The target was an acyl-CoA thioesterase from Amycolatopsis.

Target sequence: MEAPALQAPIRPDSSLSRRDRYPLWHDVPTRYGDLDPLGHVNNVAITRLYEEARVLFEQTLRQRHAFRPARGMLVQLNVHYLGETRYPEPVQIGTGIKRLGRASYTLAQAMYQGGRCVGVSDATVAHVPADGPGPLPDDFRSALETALLR

Starting minibinder sequence: MEELYKERKEEYEKILRKEFKDIDDMTAVYKEINGQPFVVFTIKFSDGTMSVHPFNILMGGYLD

The two are predicted to dock like this:
């Protein structure tokens, strides 16, 4: 807990904003078309930036590990907006595995811009083969285990 | 679906209010995301920060 007396409280788990928790980082560009009328990247666009980083995270794992493609289904998402995101600077998004369940997993993410954490997020994804949710395949689980949140 | 949505919305609202003590405002809307039904909560906190929490109303029972 590192909330100084002169700063707003950090939500939810303050350790999720720490850069050193995240094993993988991806740069994601901001876009002019994503700005709200006040000139900041709108909250819907912020969610898309996190999603893009999740896609890039999986691509990085596939470059490093053999596993069969499997489509997951988003079960739950939590997005916390801690600071304003600006254009045209890119954001840097760290991603790591927060939880590995039997049939689902949770990724945690931190978004940085200009050296400052502007938000944190987590996403829970279920493994849903054609006949309903089932256990994570062993090859996929093994790949996810190489990228656990520190 | 309308009845399930109302039930899940109530359930998830209770969870969120238990989790967070400093809620200044909370709203919920129904939204389809990739063809799946979600209840989406938006929370404004007393310190001026905010969060958004989509919950898939069909998938809550399939985890772990």
């Amino acid at each position: 807990m590192e909330a100084p007396a002169l700063q707003a409280p950090i939500r939810p788990d303050s350790s999720l904003s720490r850069r050193d928790r995240y094993p993988l980082w991806h740069d994601v560009p901001t876009r002019y078309g994503d700005l709200d009328p006040l000139g900041h990247v709108n909250n819907v666009a912020i969610t898309r930036l996190y999603e893009e980083a999740r896609v890039l995270f999986e691509q990085t794992l596939r470059q490093r590990h053999a596993f069969r493609p499997a489509r997951g289904m988003l079960v739950q998402l939590n997005v916390h907006y801690l600071g304003e995101t600006r254009y045209p600077e890119p954001v840097q998004i760290g991603t790591g595995i927060k939880r590995l369940g039997r049939a689902s997993y949770t990724l945690a993410q931190a978004m940085y811009q200009g050296g400052r954490c502007v938000g944190v997020s987590d996403a829970t994804v279920a493994h849903v083969p054609a006949d309903g949710p089932g256990p994570l395949p062993d090859d996929f689980r093994s790949a996810l285990e190489t990228a656990l949140l520190r | 679906m309308e009845e399930l949505y109302k039930e899940r919305k109530e359930e998830y609202e209770k969870i969120l209010r238990k989790e967070f003590k400093d809620i200044d405002d909370m709203t919920a809307v129904y939204k389809e995301i990739n063809g799946q039904p979600f209840v989406v909560f938006t929370i404004k906190f007393s310190d001026g920060t905010m969060s958004v929490h989509p919950f898939n109303i069909l998938m809550g029972g399939y985890l772990d």

All structures and binding effects described here were predicted by computation, not measured.

## Variant 1: Q36H, F45V, M59E

For Q36H, F45V and M59E together, the predicted outcome was a large loss of affinity relative to the starting design, which remained the reference. Binder Q36 and M59 had both rested against target M73, and M59 also against V75. A charged glutamate plausibly suited this greasy patch poorly, but no reliable complex emerged to test that explanation.

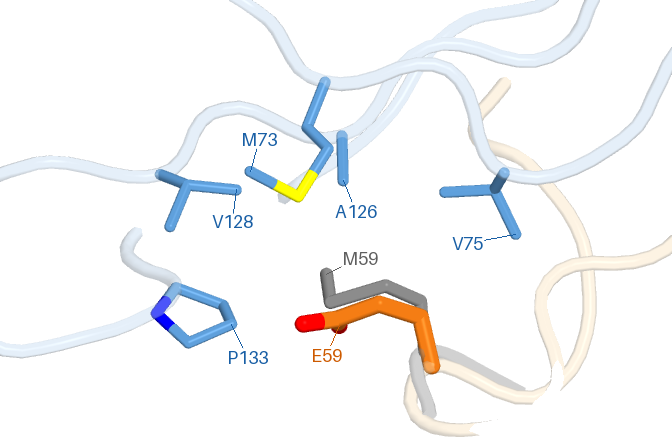
M59E overlaid on the earlier pose near target M73 and V75, with the old side chain gray, the new one orange and target residues blue. Here and below, any dashes link polar atoms that lie close in one sampled model; a bond that most other predictions lack is treated as absent in the text.

## Variant 2: E7K

Benchmarked against the reference, E7K ranked higher for predicted binding and was carried forward. Neither side chain at this position in the binder's first helix touched the target consistently. Further along the helix, I15 and L16 gained contact with target P9, so the charge reversal may have acted indirectly.

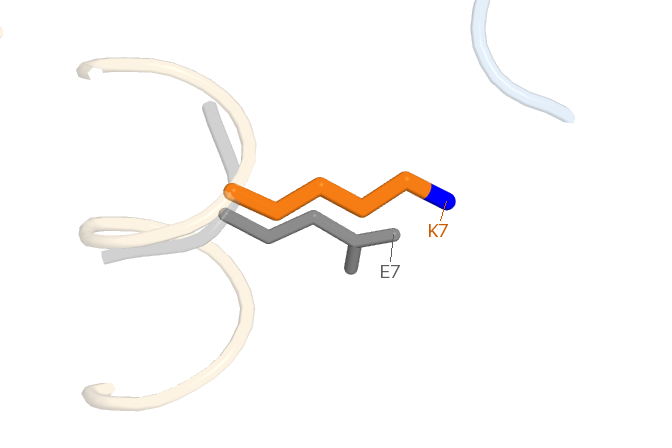
E7K, with no target residue near enough to be drawn.

## Variant 3: E11K, F20W, F38E

E11K, F20W and F38E were assessed together, and the computed verdict was a large loss. No dependable pose was found. Binder F20 had nestled among target P9, I10, R11 and H80, and F38 had covered target L74. Extra bulk at the first site or charge at the second could have been responsible.

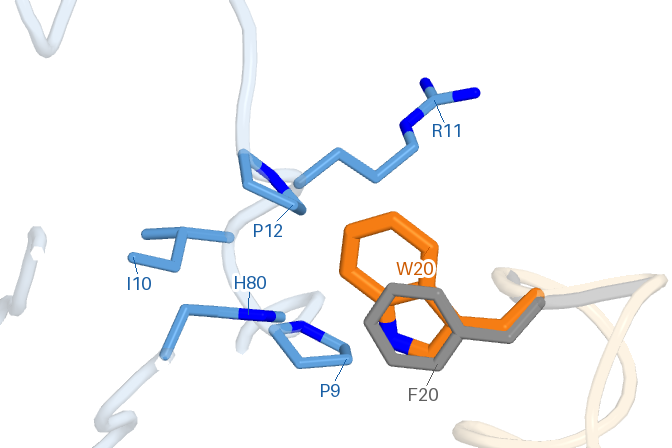
F20W overlaid on the earlier pose, beside target P9, I10, R11 and H80.

## Variant 4: I15Y, F20T

I15Y with F20T seemed to hurt predicted binding badly. Binder Y15 left target P9 for L6 and I10 and hydrogen-bonded to the A8 backbone, while the small T20 retained only target I10. Binder L16 and E19 also lost P9, suggesting that the new contacts did not make up for the disturbed packing.

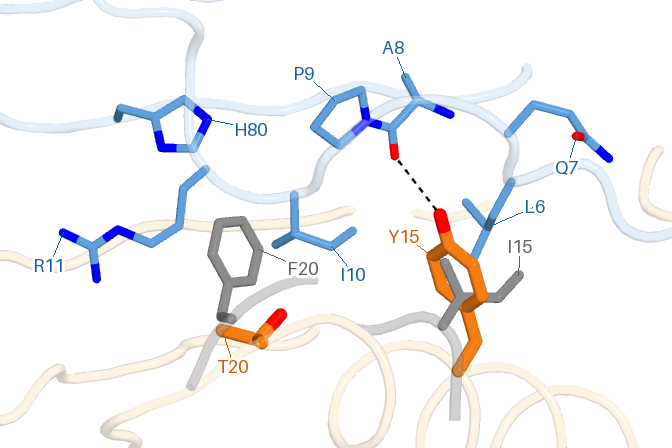
I15Y and F20T beside target residues L6 to R11 and H80.

## Variant 5: E11W, I15W, D64S

With E11W, I15W and D64S, the design was predicted to be a far poorer binder. The mutations put two bulky rings on the first helix, one replacing a contact with target P9, and removed the terminal side chain's salt bridge to target R99. Without a credible pose, the cause remained unresolved.

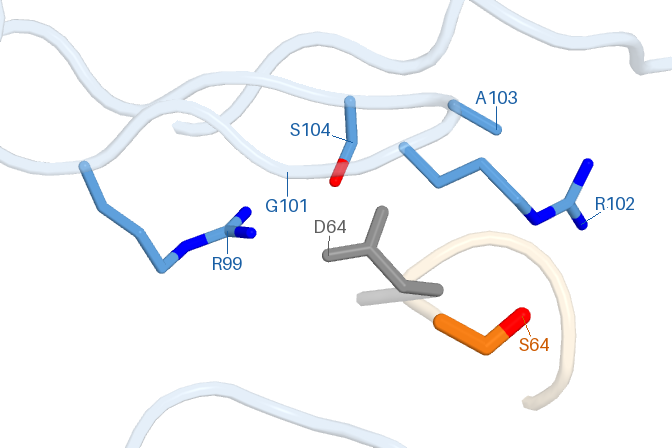
D64S near target R99 and G101 to S104.

## Variant 6: D64N

D64N made modelled binding weaker. The binder's terminal aspartate had paired with target R99 and hydrogen-bonded to the backbone of R102 and A103. Asparagine, similar in shape but uncharged, only grazed target A5 and R102. Losing that anchor probably mattered in this reference, although contacts with target P9 and H80 were lost too.

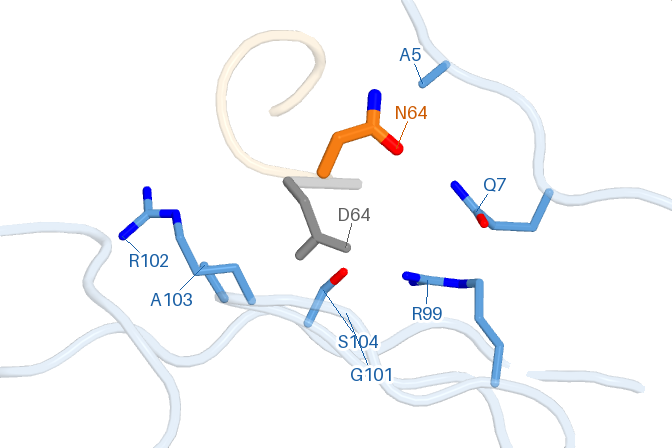
D64N near target A5, R99, R102 and A103.

## Variant 7: F45H, V52T

For F45H with V52T, the predicted outcome was a gain of affinity, and this variant became the reference. In the binder's third strand, T52 kept valine's branched shape and backbone bond to target V79 while adding a hydrogen bond to target Y81. Binder H45 gave up target H80 and brushed R11. The added bond was a plausible benefit, but neither mutation was tested alone.

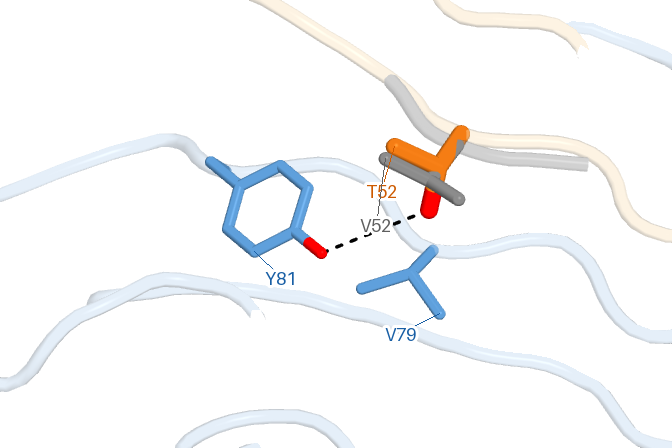
V52T beside target V79 and Y81.

## Variant 8: E19Q, M50E, P54A

Compared with the reference, the E19Q, M50E and P54A variant ranked far higher for predicted binding and replaced it. Binder Q19 settled against target A8. Binder E50 kept the backbone bond to target Y81, packed against that residue and hydrogen-bonded to target N43.

Binder A54 lost proline's packing on target L77 but kept the backbone bond. Proline lacks an amide hydrogen and often distorts strands, so its removal may have eased pairing, though the gain belonged to all three mutations jointly.

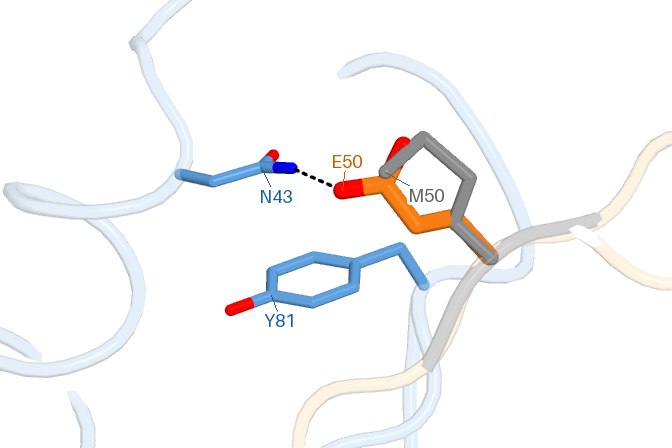
M50E beside target N43 and Y81.

## Variant 9: F20L, I33L, A54D

The computed verdict on F20L, I33L and A54D was a loss. Binder L20 held only target R11, and L33 lost a marginal contact with target L74. Binder D54 kept its backbone bond but placed a carboxylate against hydrophobic target L77, one possible cost among several.

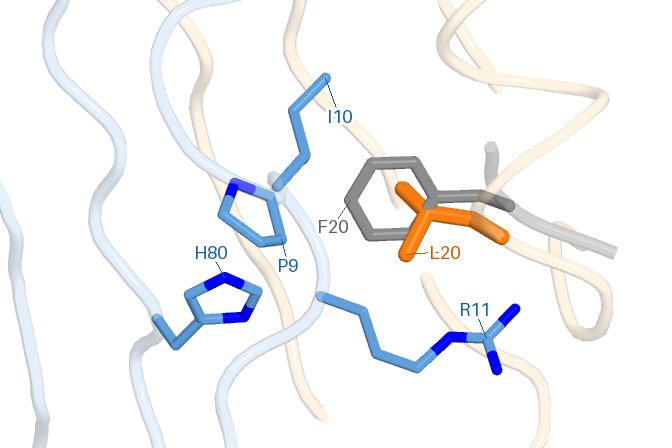
F20L near target P9, I10, R11 and H80.

## Variant 10: F38L

F38L appeared to hurt binding in the prediction. Phenylalanine on the binder's second strand had lain against target L74, which leucine scarcely reached, and contacts with target H80 and R11 weakened elsewhere. Hydrophobic character alone was apparently insufficient, and the ring's reach seemed to matter.

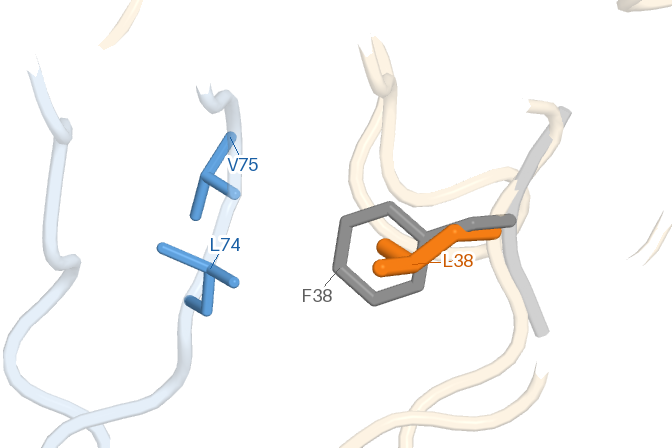
F38L beside target L74 and V75.

## Variant 11: L16Y, L58D

With L16Y and L58D, the design was expected to bind much more poorly. Binder Y16 still met target P9, and position 58 had no consistent target contact before or after. Binder F20 lost target H80, but the contacts did not explain so large a drop.

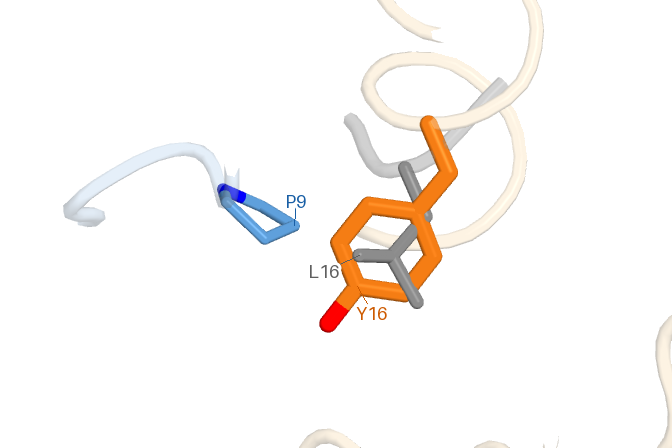
L16Y beside target P9.

## Variant 12: F20R

F20R made modelled binding about the same, and the reference was kept. The arginine lost target P9 and H80 but packed on I10 and R11, despite sharing the charge of R11. Binder L16 and H53 gained target I10, perhaps compensating. An aromatic ring at position 20 therefore appeared dispensable.

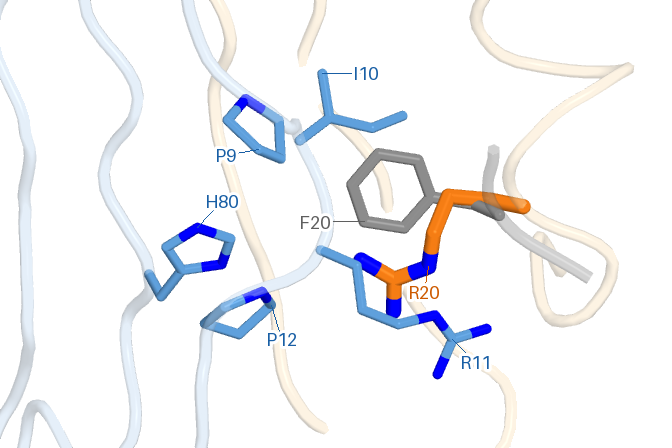
F20R near target P9, I10, R11 and H80.

## Variant 13: H53V, A54Q

For H53V with A54Q, the predicted outcome was a large loss of affinity. Binder H53 had packed against and hydrogen-bonded to target N78, whereas valine, with no polar group, touched I10 instead. Binder Q54 kept the backbone bond to target L77 and added packing. The missing N78 bond was a reasonable suspect, though the larger residue at 54 may have contributed.

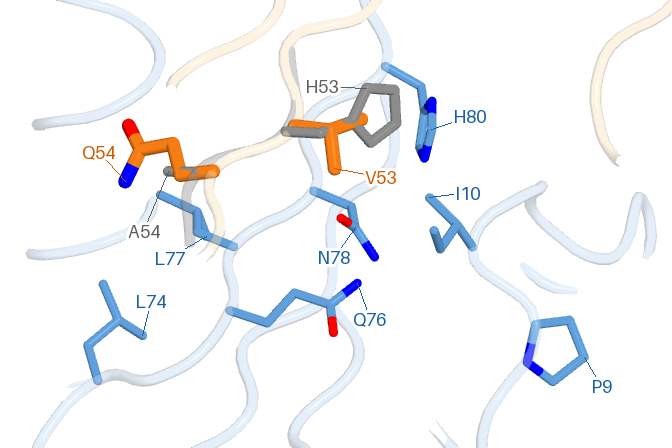
H53V and A54Q near target I10, L77 and N78.

## Variant 14: S51T, F55N, D64S

Set against the reference, the S51T, F55N and D64S variant ranked lower for predicted binding. Binder T51 still met target H80, and S64 formed a backbone bond with target R102, where D64 had by now no stable contact. Binder N55 traded aromatic packing on target P9 and Q76 for a hydrogen bond to Q76, possibly a poor exchange.

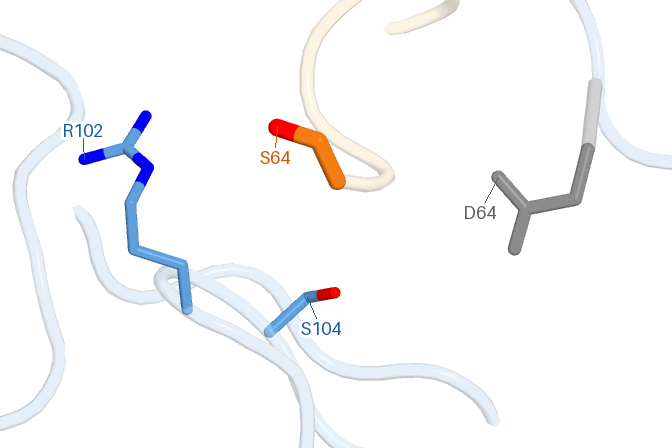
D64S near target R102 and S104, with the old binder overlaid on the new pose.

## Variant 15: E50L

The computed verdict on E50L was neutral, so glutamate was retained. Leucine preserved the backbone bond to target Y81 but lost the packing there and the bond to target N43, while binder T52 lost its hydrogen bond to Y81. Neither side-chain bond thus seemed essential, and glutamate alone was unlikely to explain the gain in variant 8.

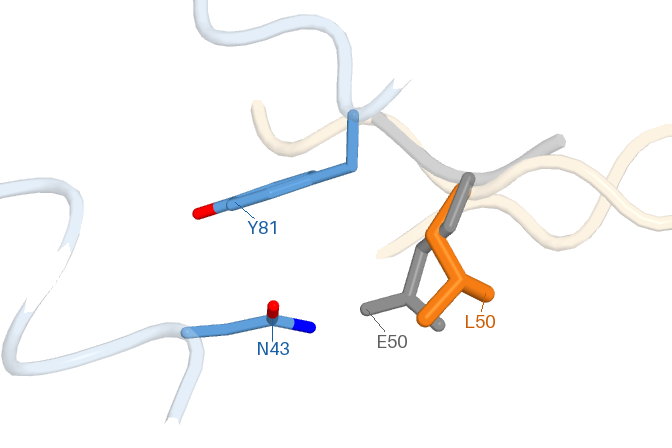
E50L beside target N43 and Y81.

## Variant 16: D47A

D47A seemed to hurt modelled binding. This aspartate, in a binder loop, had formed a salt bridge with target R11. Alanine made no lasting contact, and binder H45 also lost its packing and hydrogen bond with R11. The acid probably helped hold the arginine where both residues could engage it.

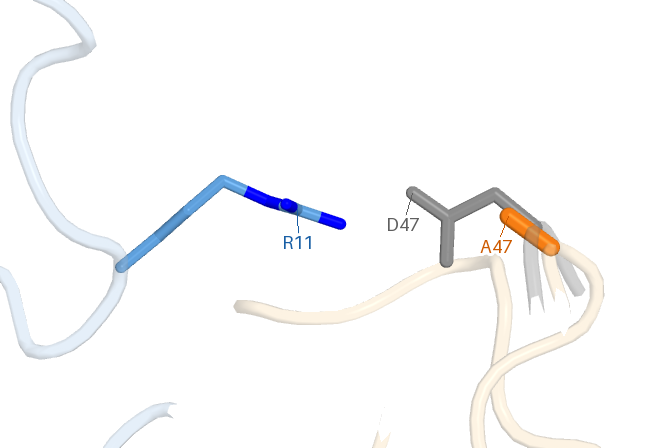
D47A beside target R11.

## Variant 17: L58M, L63N, D64Y

With L58M, L63N and D64Y, the design was predicted to be on par with the reference, which was retained. Binder M58 made no regular target contact, and N63 exchanged packing on target L6 for bonds to A5 and R99. Binder Y64 bonded to the backbone of target R102 and A103 and lay against A103, A126 and P133. These additional tail contacts brought no evident net benefit.

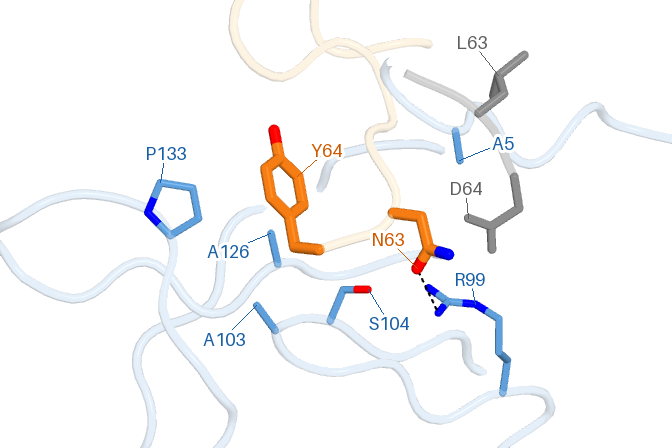
L63N and D64Y near target A5, R99, A103, A126 and P133, with the old binder overlaid on the new pose.

## Variant 18: L16F

L16F made predicted binding weaker. The larger side chain shifted from target P9 to I10, while binder Q19 lost target A8 and binder F20 lost P9 and H80. Together with variant 11, this suggested that an aromatic ring here disturbed neighboring contacts.

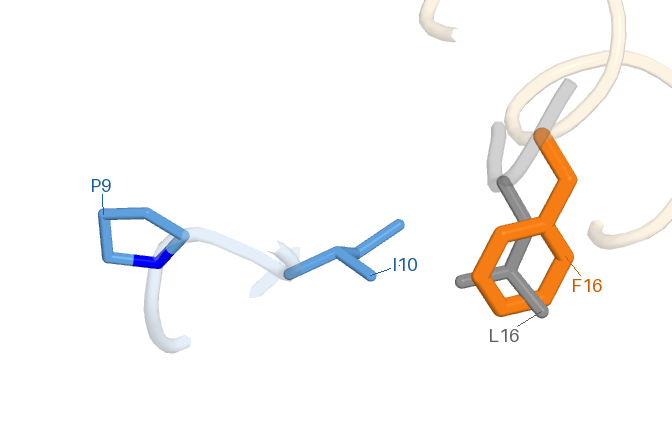
L16F beside target P9 and I10.

## The resulting design

The best design was variant 8, carrying E7K, E19Q, F45H, M50E, V52T and P54A. Its interface was modelled with confidence, and its predicted binding ranked far above that of the starting design.

Final sequence: MEELYKKRKEEYEKILRKQFKDIDDMTAVYKEINGQPFVVFTIKHSDGTESTHAFNILMGGYLD

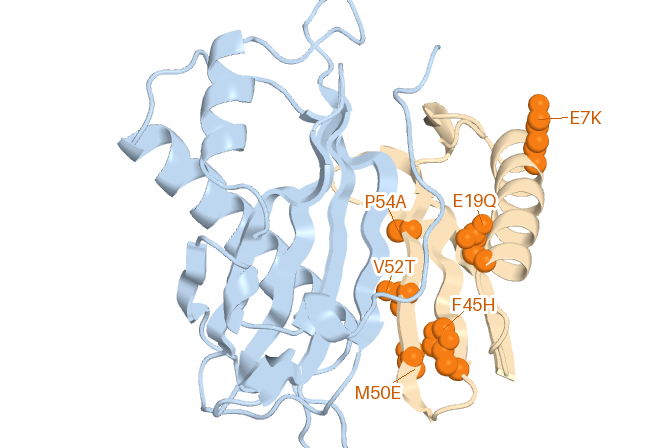
The final complex, with the target pale blue, the binder pale orange and the changed side chains as orange spheres.

## What the predictions favored

The predictions favored a binder strand at positions 50 to 56, paired through its backbone with target Y81, V79, L77 and V75. Along it, the preferred side chains were threonine at 52 beside target Y81, histidine at 53 for target N78, a small alanine at 54 and phenylalanine at 55 over target P9 and Q76, although all were tested only in combinations. Position 50 accepted glutamate or leucine.

Beside the strand, single mutations supported a large hydrophobic ring at binder position 38 for target L74, leucine at 16 for target P9, an acid at 47 for target R11, and lysine at 7, away from the interface. Binder M59 covered target M73 and V75. Position 20 accepted phenylalanine or arginine, and the tail tolerated some change in the final reference.

The predictions argued against shrinking binder F38, removing the charge of D47 or placing an aromatic ring at 16. Less certainly, they disfavored aromatics at binder position 15, shorter side chains at 20, larger polar ones at 54, and acids at 38, 58 or 59.